The target is a bacterial CdiA-CT RNase A domain-containing protein from Gammaproteobacteria.

Target sequence: MIDRHVGKTEAELVDRVSAGNTKIASTFTDRATAQAVTSKAIDSNRSKIRDYLSGSQKGYLELDYKSPDAIGISVIRGSASAVPATNVRIIIARDFSMPEGYKIITGYPMP

Starting minibinder sequence: DFRERYEREFEDLVSFLAQSDGSEDAYEAAVEDFKSQVGGEPSRLRTILSRLETEARRSSSERRASLRELRAEFRALL

In silico complex, binder last:
Amino acid sequence: MIDRHVGKTEAELVDRVSAGNTKIASTFTDRATAQAVTSKAIDSNRSKIRDYLSGSQKGYLELDYKSPDAIGISVIRGSASAVPATNVRIIIARDFSMPEGYKIITGYPMP
Amino acid sequence: DFRERYEREFEDLVSFLAQSDGSEDAYEAAVEDFKSQVGGEPSRLRTILSRLETEARRSSSERRASLRELRAEFRALL
């Protein structure tokens, strides 16, 4: 869920990169920002989504979008401080029970 | 019927988990989503779901080997 990456503190992100297998941990500034940028990422990638839904490849689709403004922060393992994130990655899956034909699995900011 | 309902979703999930360049958080989110869709399914599926959670946290090489076994187990479950 995108909520896993909303409103986290820098300390929480530092803990995540220190404890787990991840090299980077990120958080959106707030839920409104996450929702707005997710909508823009979807809109910017309509043709990729259409091709994914009509194709037969297995797996999920990754969508990338670059925001003109920072939409959150990221902490990189080994780095002294958090950095602003201006990119977002959204992961979607086919779901033909949905009117759109897909569902959002998760999304997170990236530097 | 259960196989028909979830086989495509399971294969999409396993294909996603087999990728070497995804993030652990994305894999965990994918497993949680699948779990929510299968809801109150039989207890045999509970074991499959538990193994999926474990696989989401493993290295990509360990995960790929385990996922081949899990695919076979899922197909045989029903």
């Amino acid at each position: 869920m995108i909520d896993r990456h909303v409103g986290k503190t820098e300390a929480e992100l530092v803990d995540r990169v220190s404890a787990g297998n991840t090299k980077i941990a990120s958080t959106f500034t707030d839920r409104a920002t996450a929702q707005a940028v997710t909508s823009k990422a979807i809109d910017s990638n309509r043709s990729k989504i259409r091709d994914y839904l009509s194709g037969s490849q297995k797996g999920y689709l990754e969508l990338d979008y670059k925001s003109p403004d920072a939409i959150g922060i990221s902490v990189i393992r080994g780095s002294a401080s958090a950095v602003p994130a201006t990119n977002v990655r959204i992961i979607i899956a086919r779901d033909f029970s949905m009117p759109e034909g897909y569902k959002i699995i998760t999304g997170y900011p990236m530097p | 019927d259960f196989r028909e309902r979830y086989e495509r979703e399971f294969e999409d999930l396993v294909s996603f988990l087999a990728q070497s360049d995804g993030s652990e958080d994305a894999y965990e989110a994918a497993v949680e989503d699948f779990k929510s869709q299968v809801g109150g399914e039989p207890s045999r599926l509970r074991t499959i779901l538990s193994r999926l959670e474990t696989e989401a946290r493993r290295s990509s090489s360990e995960r790929r080997a385990s996922l081949r076994e899990l695919r076979a187990e899922f197909r045989a479950l029903l």

All structures and binding outcomes here come from computation, not from experiment.

The first variant combines Glu11Pro and Asp33Glu. Binder Glu11 grazes target Lys58, while Asp33 packs against target Ile105 and Lys103, forming a salt bridge with the lysine. The variant is predicted to bind far more loosely than the starting design, which remains the incumbent. No reliable complex emerges. Glutamate preserves the charge at 33, so the likelier cause is proline, which removes a backbone hydrogen bond from helix 1.

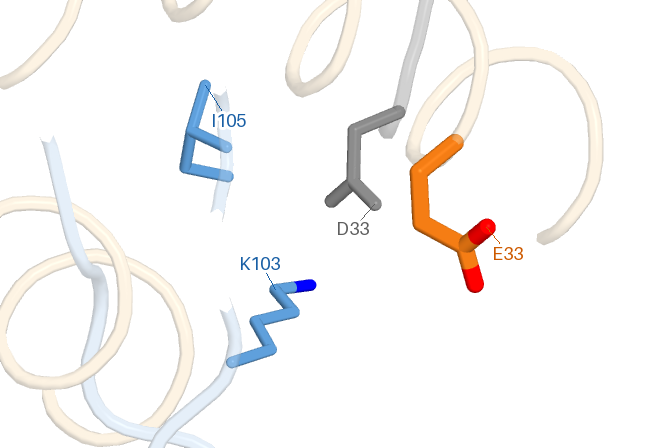
Asp33Glu beside target Lys103 and Ile105, with the old side chain gray, the new one orange and target residues blue. In every panel, a dashed line is a polar contact in that particular model; the discussion ignores those that don't recur across predictions.

Leu13Glu and Asp25Ser alter a leucine that brushes target Tyr60 and an aspartate salt-bridged to target Arg4 and Arg16. According to the prediction, the pair makes the binder much worse at holding the target. The placement is uncertain, perhaps because serine cannot neutralize the arginines, or because glutamate puts charge in a hydrophobic spot.

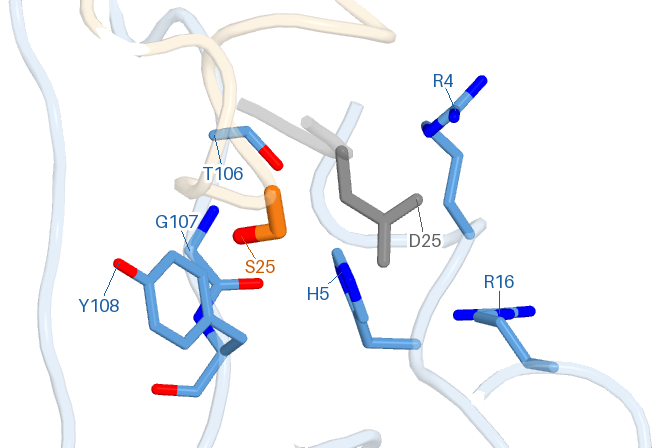
Asp25Ser with target Arg4, His5 and Arg16.

Asp25Lys and Glu28Thr replace two binder acids that both pair with target Arg4. They make predicted binding far weaker, leaving no dependable pose. Removing both negative charges and adding a positive one probably turns attraction to the arginines into repulsion.

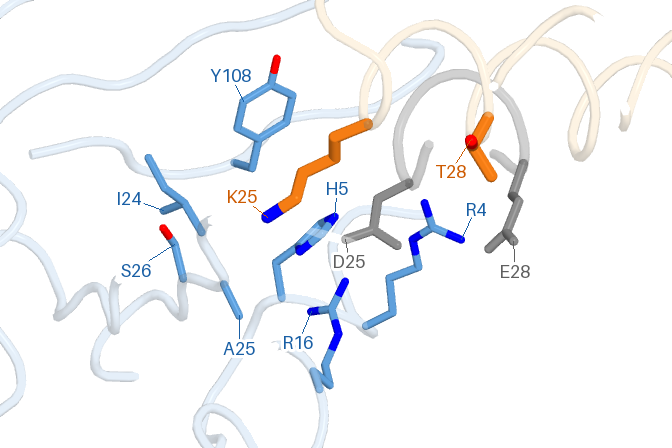
Asp25Lys and Glu28Thr near target Arg4 and Arg16.

Phe16Tyr, Glu24Ala, Glu28Asp and Ala29Pro come together. On the target, the original residues respectively pack against Tyr60 and Ile91, hydrogen-bond to the Asn21 backbone, pair with Arg4 and rest on Thr106. Benchmarked against the incumbent, this variant ranks far lower for predicted binding and docks ambiguously. Proline within helix 2 is one suspect, though any of the four could contribute.

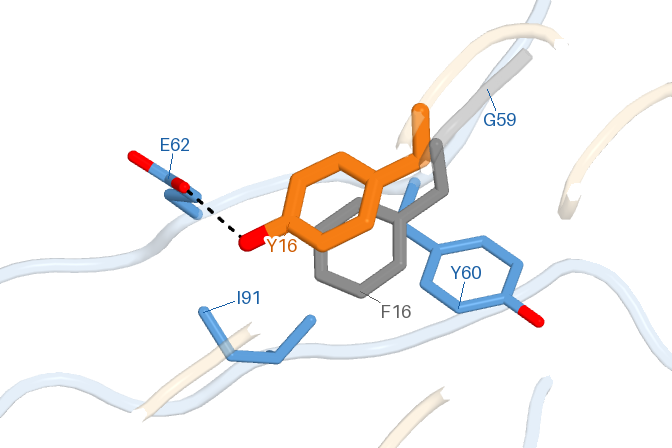
Phe16Tyr near target Tyr60 and Ile91.

The next variant carries Arg8Ile, Glu9Met, Gly22Gln and Leu49Val. Binder Arg8 lies against target Phe96, Glu9 sits near the like-charged target Asp95, and Gly22 and Leu49 have no persistent contacts. The binder is predicted to be tighter and becomes the incumbent. Gln22, in a loop, packs against and hydrogen-bonds to target Glu62. Ile8 and Met9 only skim target Arg94 and Lys103, respectively, and Val49 stays off the interface. The added hydrogen bond and relief of charge repulsion may both help, but neither is tested alone.

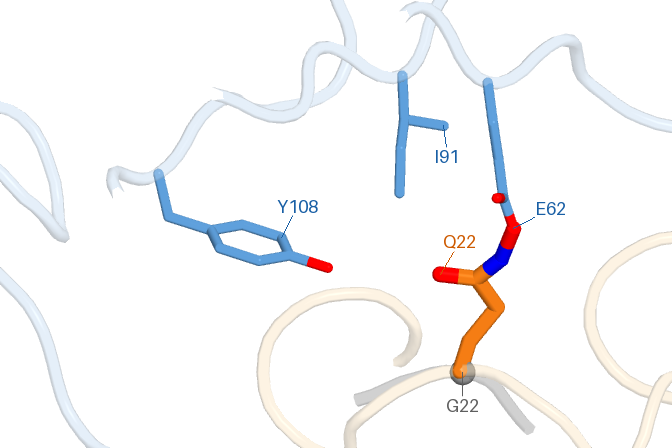
Gly22Gln with target Glu62, Ile91 and Tyr108.

Asp33Phe and Gln37His change the binder's salt-bridge partner for target Lys103 and a glutamine that just reaches the same lysine. The prediction has the binder holding the target better, and both mutations are carried forward. Phe33 covers target Ala93, Asp95, Lys103 and Ile105, and His37 hydrogen-bonds to Asp95, although Gln22 stops packing against target Glu62. Broader packing and the new hydrogen bond together seem to outweigh the lost salt bridge.

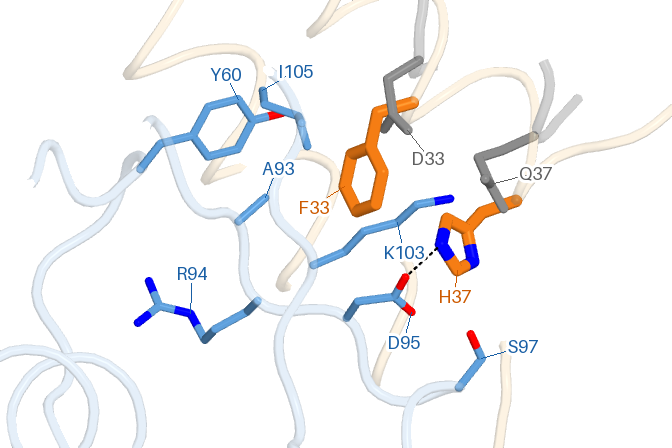
Asp33Phe and Gln37His with target Ala93, Asp95, Lys103 and Ile105.

Ile8Tyr, Asp12Met, Glu24Gln and His37Asn follow. Ile8 now rests on target Phe96, Glu24 grazes target Asn21, and His37 bonds to target Asp95. Asp12 packs against target Gly59 and Tyr60, hydrogen-bonds to the Gly59 backbone and pairs with Arg94. The mutations make computed binding much weaker, with no settled pose. Methionine cannot reproduce the polar interactions of Asp12, which may be the largest loss.

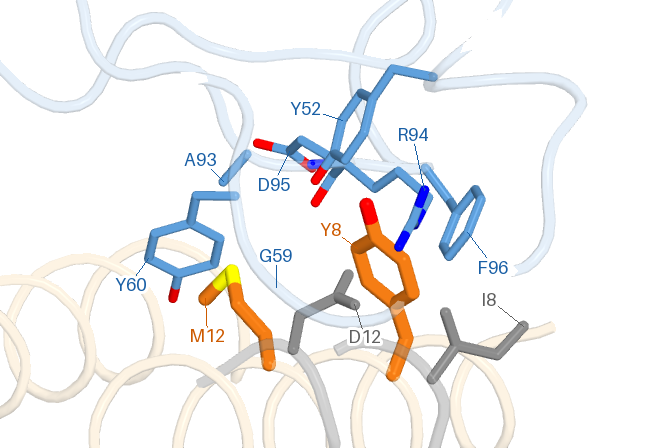
Asp12Met and Ile8Tyr near target Gly59, Arg94 and Phe96.

Glu11Met, Asp12Leu, Phe16Leu and Glu24Met affect the binder's contacts with target Lys58 (now a salt bridge), Gly59 and Arg94, Tyr60 and Ile91, and Asn21, respectively. Against the incumbent, the variant ranks far lower in predicted binding. Its position on the target is unresolved, plausibly because three acids disappear from a face that meets several basic residues, while position 16 loses its ring.

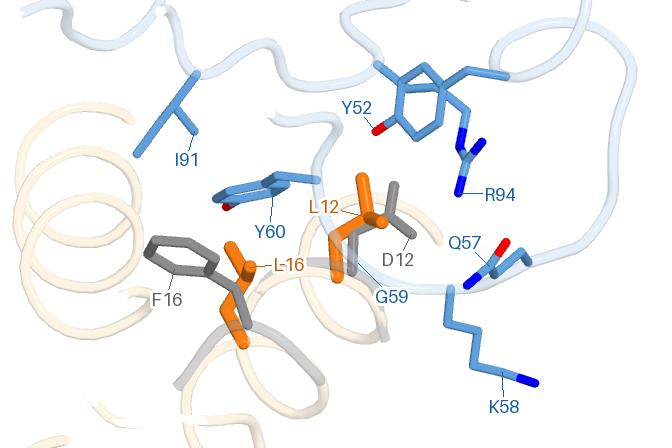
Asp12Leu and Phe16Leu near target Gly59, Tyr60, Ile91 and Arg94.

Asp12Val and Ala30Met replace the partner of target Gly59 and Arg94, along with an alanine lying against target Tyr60. The binder is expected to be far looser than the incumbent, and no convincing complex forms. Valine again removes the carboxylate at 12, and methionine may crowd the tyrosine.

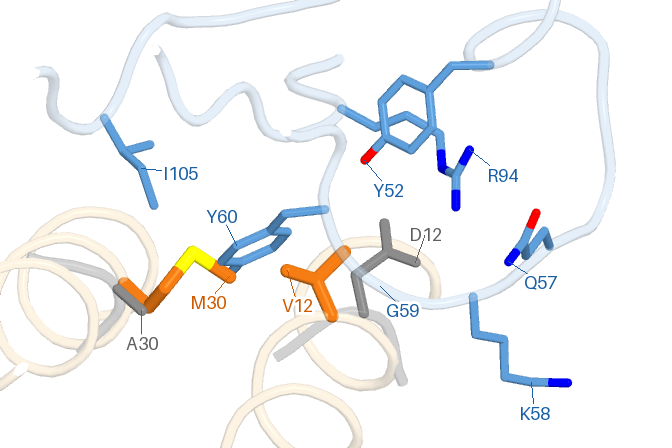
Asp12Val and Ala30Met around target Gly59, Tyr60 and Arg94.

In the variant with Glu11Leu, Phe16Lys, Glu28Gln and Phe33Tyr, the outgoing acids pair with target Lys58 and Arg4, and the phenylalanines cover the target's Tyr60 and Ile105 patches. By the prediction, it holds the target much less well and lacks a trustworthy pose. Two salt bridges are forfeited, and lysine probably suits the hydrophobic site at 16 poorly. The hydroxyl added at 33 cannot be judged separately.

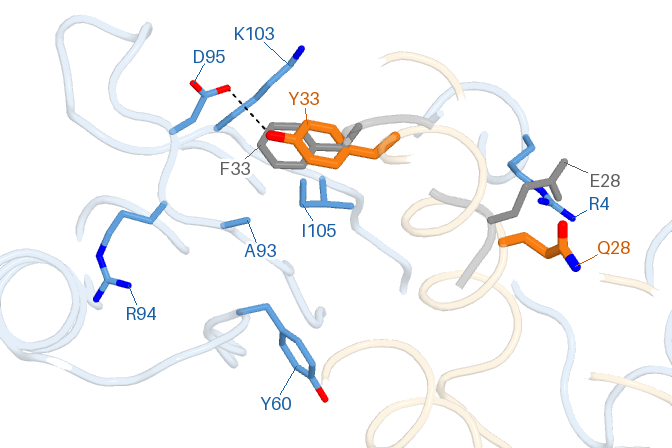
Phe33Tyr and Glu28Gln with target Ile105, Lys103 and Arg4.

Leu13Asn, Phe16Leu, Glu28Val and Glu32Arg alter two binder residues touching target Tyr60 and two glutamates paired with target Arg4. They weaken predicted binding greatly, and the docking is indeterminate. Reduced hydrophobic cover on the tyrosine and a positive charge facing the arginine are both plausible causes.

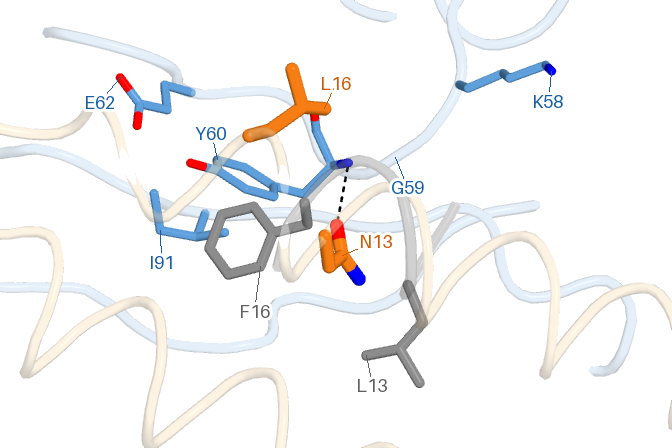
Phe16Leu and Leu13Asn near target Tyr60 and Ile91.

Ser15Asn and Phe33Ile change a serine resting against target Lys58 and the ring spanning target Ala93, Asp95, Lys103 and Ile105. The variant ranks far below the incumbent for computed binding, without a credible pose. Branched isoleucine may fit this surface less well than a flat ring, although asparagine could also be responsible.

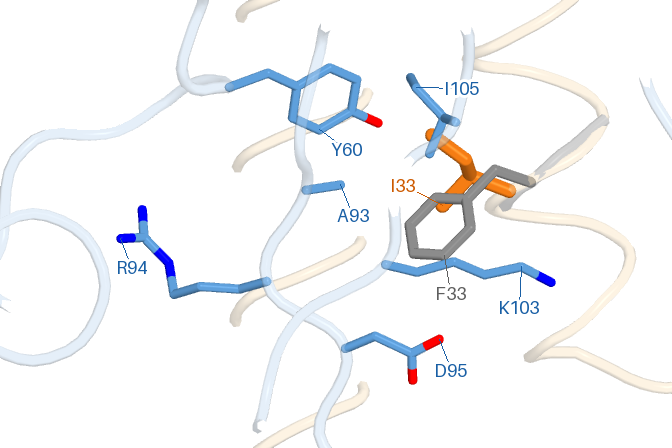
Phe33Ile with target Ala93, Asp95, Lys103 and Ile105.

Ser15Val and Phe34Met replace the same serine beside target Lys58 and a phenylalanine with no lasting target contact. Binding is predicted to be far looser, and the complex is poorly defined. The contacts offer little explanation. Valine is a poor helix former, and Phe34 may support the binder's own core.

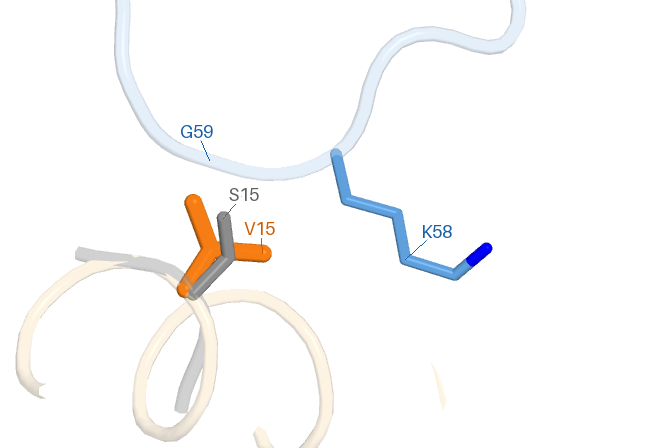
Ser15Val beside target Lys58 and Gly59.

Ser23Phe and Glu53Asp change residues in binder helices 2 and 3, neither in regular contact with the target. According to the prediction, the binder holds the target better, and this variant becomes the incumbent. Phe23 merely brushes target Asn21 and Asp53 makes no steady contact, but the pose shifts. Binder Met9, Leu13 and Gln22 now pack against target Asp95, Tyr60 and Tyr108, respectively. Ser15 leaves target Lys58, Gln22 loses its hydrogen bond to target Glu62, and Asp25 releases target Arg16. The gain presumably reflects this reseating, since the mutated residues' own contacts do not explain it.

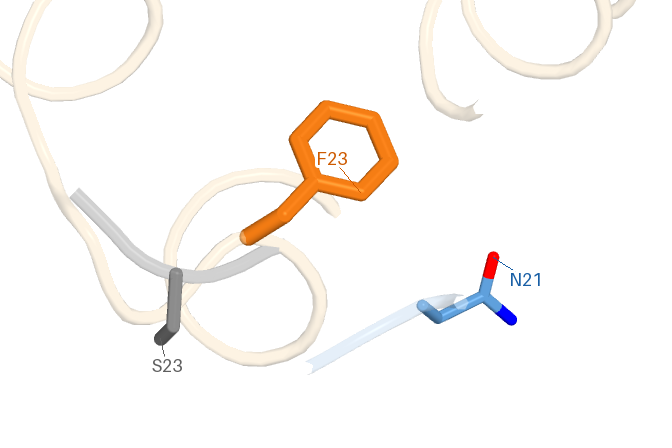
Ser23Phe beside target Asn21.

Ile8Ser, Glu24Asn, Glu28Val and Glu62Pro affect the packing on target Phe96 and three salt bridges. In the shifted pose, binder Glu24, Glu28 and Glu62 pair with target Arg16, Arg4 and Arg77, respectively. The mutations make modelled binding far weaker, and no clear pose remains. Losing all three acids probably matters, and proline may also distort helix 4.

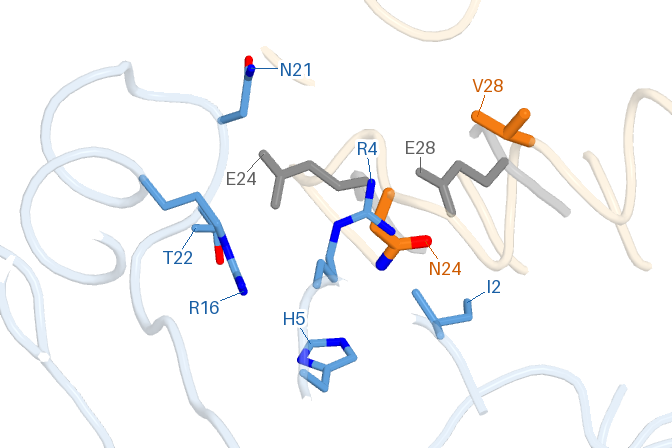
Glu24Asn and Glu28Val near target Arg4, Arg16 and Asn21.

Ser15Val and Ala26Ser alter two binder residues that make no sustained target contact in the incumbent. The variant ranks far lower for predicted binding and cannot be placed with confidence. Lost contacts do not account for this, though both substitutions could make their helices less stable.

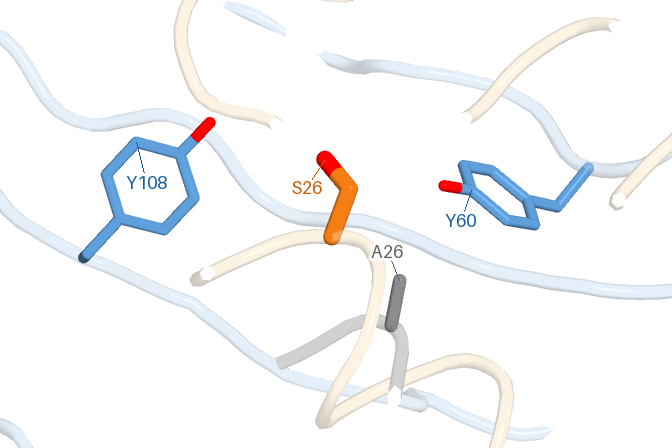
Ala26Ser near target Tyr60 and Tyr108.

Leu13Tyr, Phe16Tyr, Glu24Lys and Asp25Met are combined. Leu13 and Phe16 both cover target Tyr60, with Phe16 also reaching Ile91 and Ile105. Glu24 pairs with target Arg16, while Asp25 pairs with target Arg4 and hydrogen-bonds to His5 and Thr106. The binder is predicted to be much looser than the incumbent, with no reliable placement. The changes likely dismantle this polar network, and the tyrosines may crowd the hydrophobic patch.

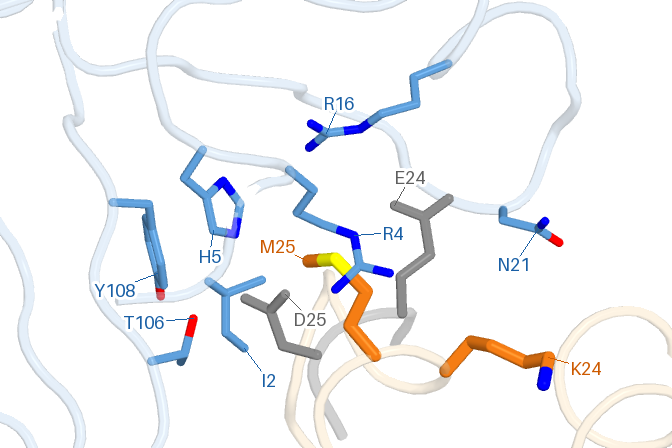
Asp25Met and Glu24Lys with target Arg4, His5, Arg16 and Thr106.

Ser15Val and Glu24Pro replace a serine clear of the target and the glutamate that lies against target Arg4 and Asn21 and pairs with Arg16. The prediction makes the binder far worse at holding the target and leaves its pose in doubt. Proline removes the salt bridge, but Ser15Val accompanies a large drop in every variant containing it, so it may share responsibility.

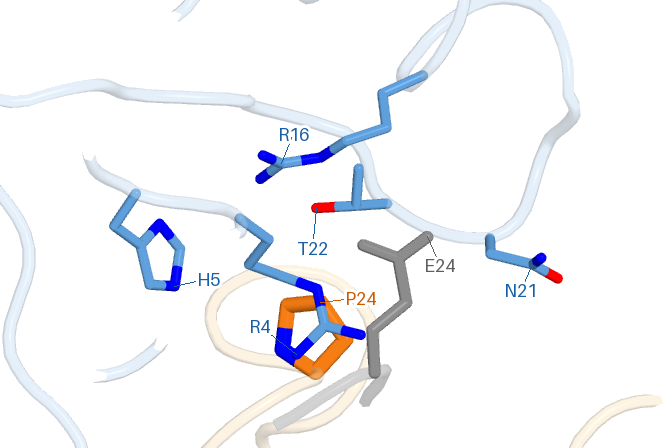
Glu24Pro near target Arg4, Arg16 and Asn21.

The best design overall carries Arg8Ile, Glu9Met, Gly22Gln, Ser23Phe, Asp33Phe, Gln37His, Leu49Val and Glu53Asp. Its predicted binding is far better than that of the starting design, and its interface is modelled with confidence.

Final sequence: DFRERYEIMFEDLVSFLAQSDQFEDAYEAAVEFFKSHVGGEPSRLRTIVSRLDTEARRSSSERRASLRELRAEFRALL

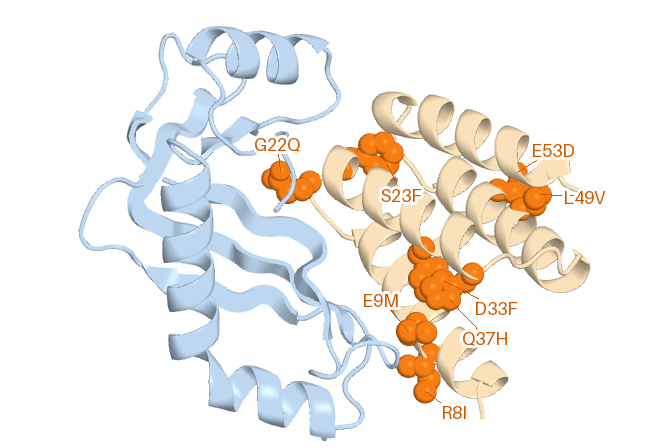
The final complex, with the target pale blue, the binder pale orange and side chains that differ from the start as orange spheres.

The predictions favor a binder that meets this target's arginines with acids and its hydrophobic patches with nonpolar side chains. Binder Asp12 engages target Arg94 and the Gly59 backbone. Binder Glu24, Asp25 and Glu28 serve target Arg4 and Arg16, with Asp25 also hydrogen-bonding to His5 and Thr106, and binder Glu62 pairs with target Arg77.

For packing, the models favor Leu13 and Phe16 over target Tyr60, with the phenylalanine extending to Ile91 and Ile105. Binder Arg5, Ile8 and Met9 cover target Phe96, with an uncharged side chain at 9 beside target Asp95, and binder Gln22 rests on target Tyr108. Phe33 and His37 are favored as a pair, although neither is among the final model's main contacts.

The predictions argue against neutralizing or reversing the acids at 12, 24, 25 and 28, replacing Phe16, putting valine at 15 and introducing proline into the helices. Every variant changes several residues, so these preferences are inferred from combinations.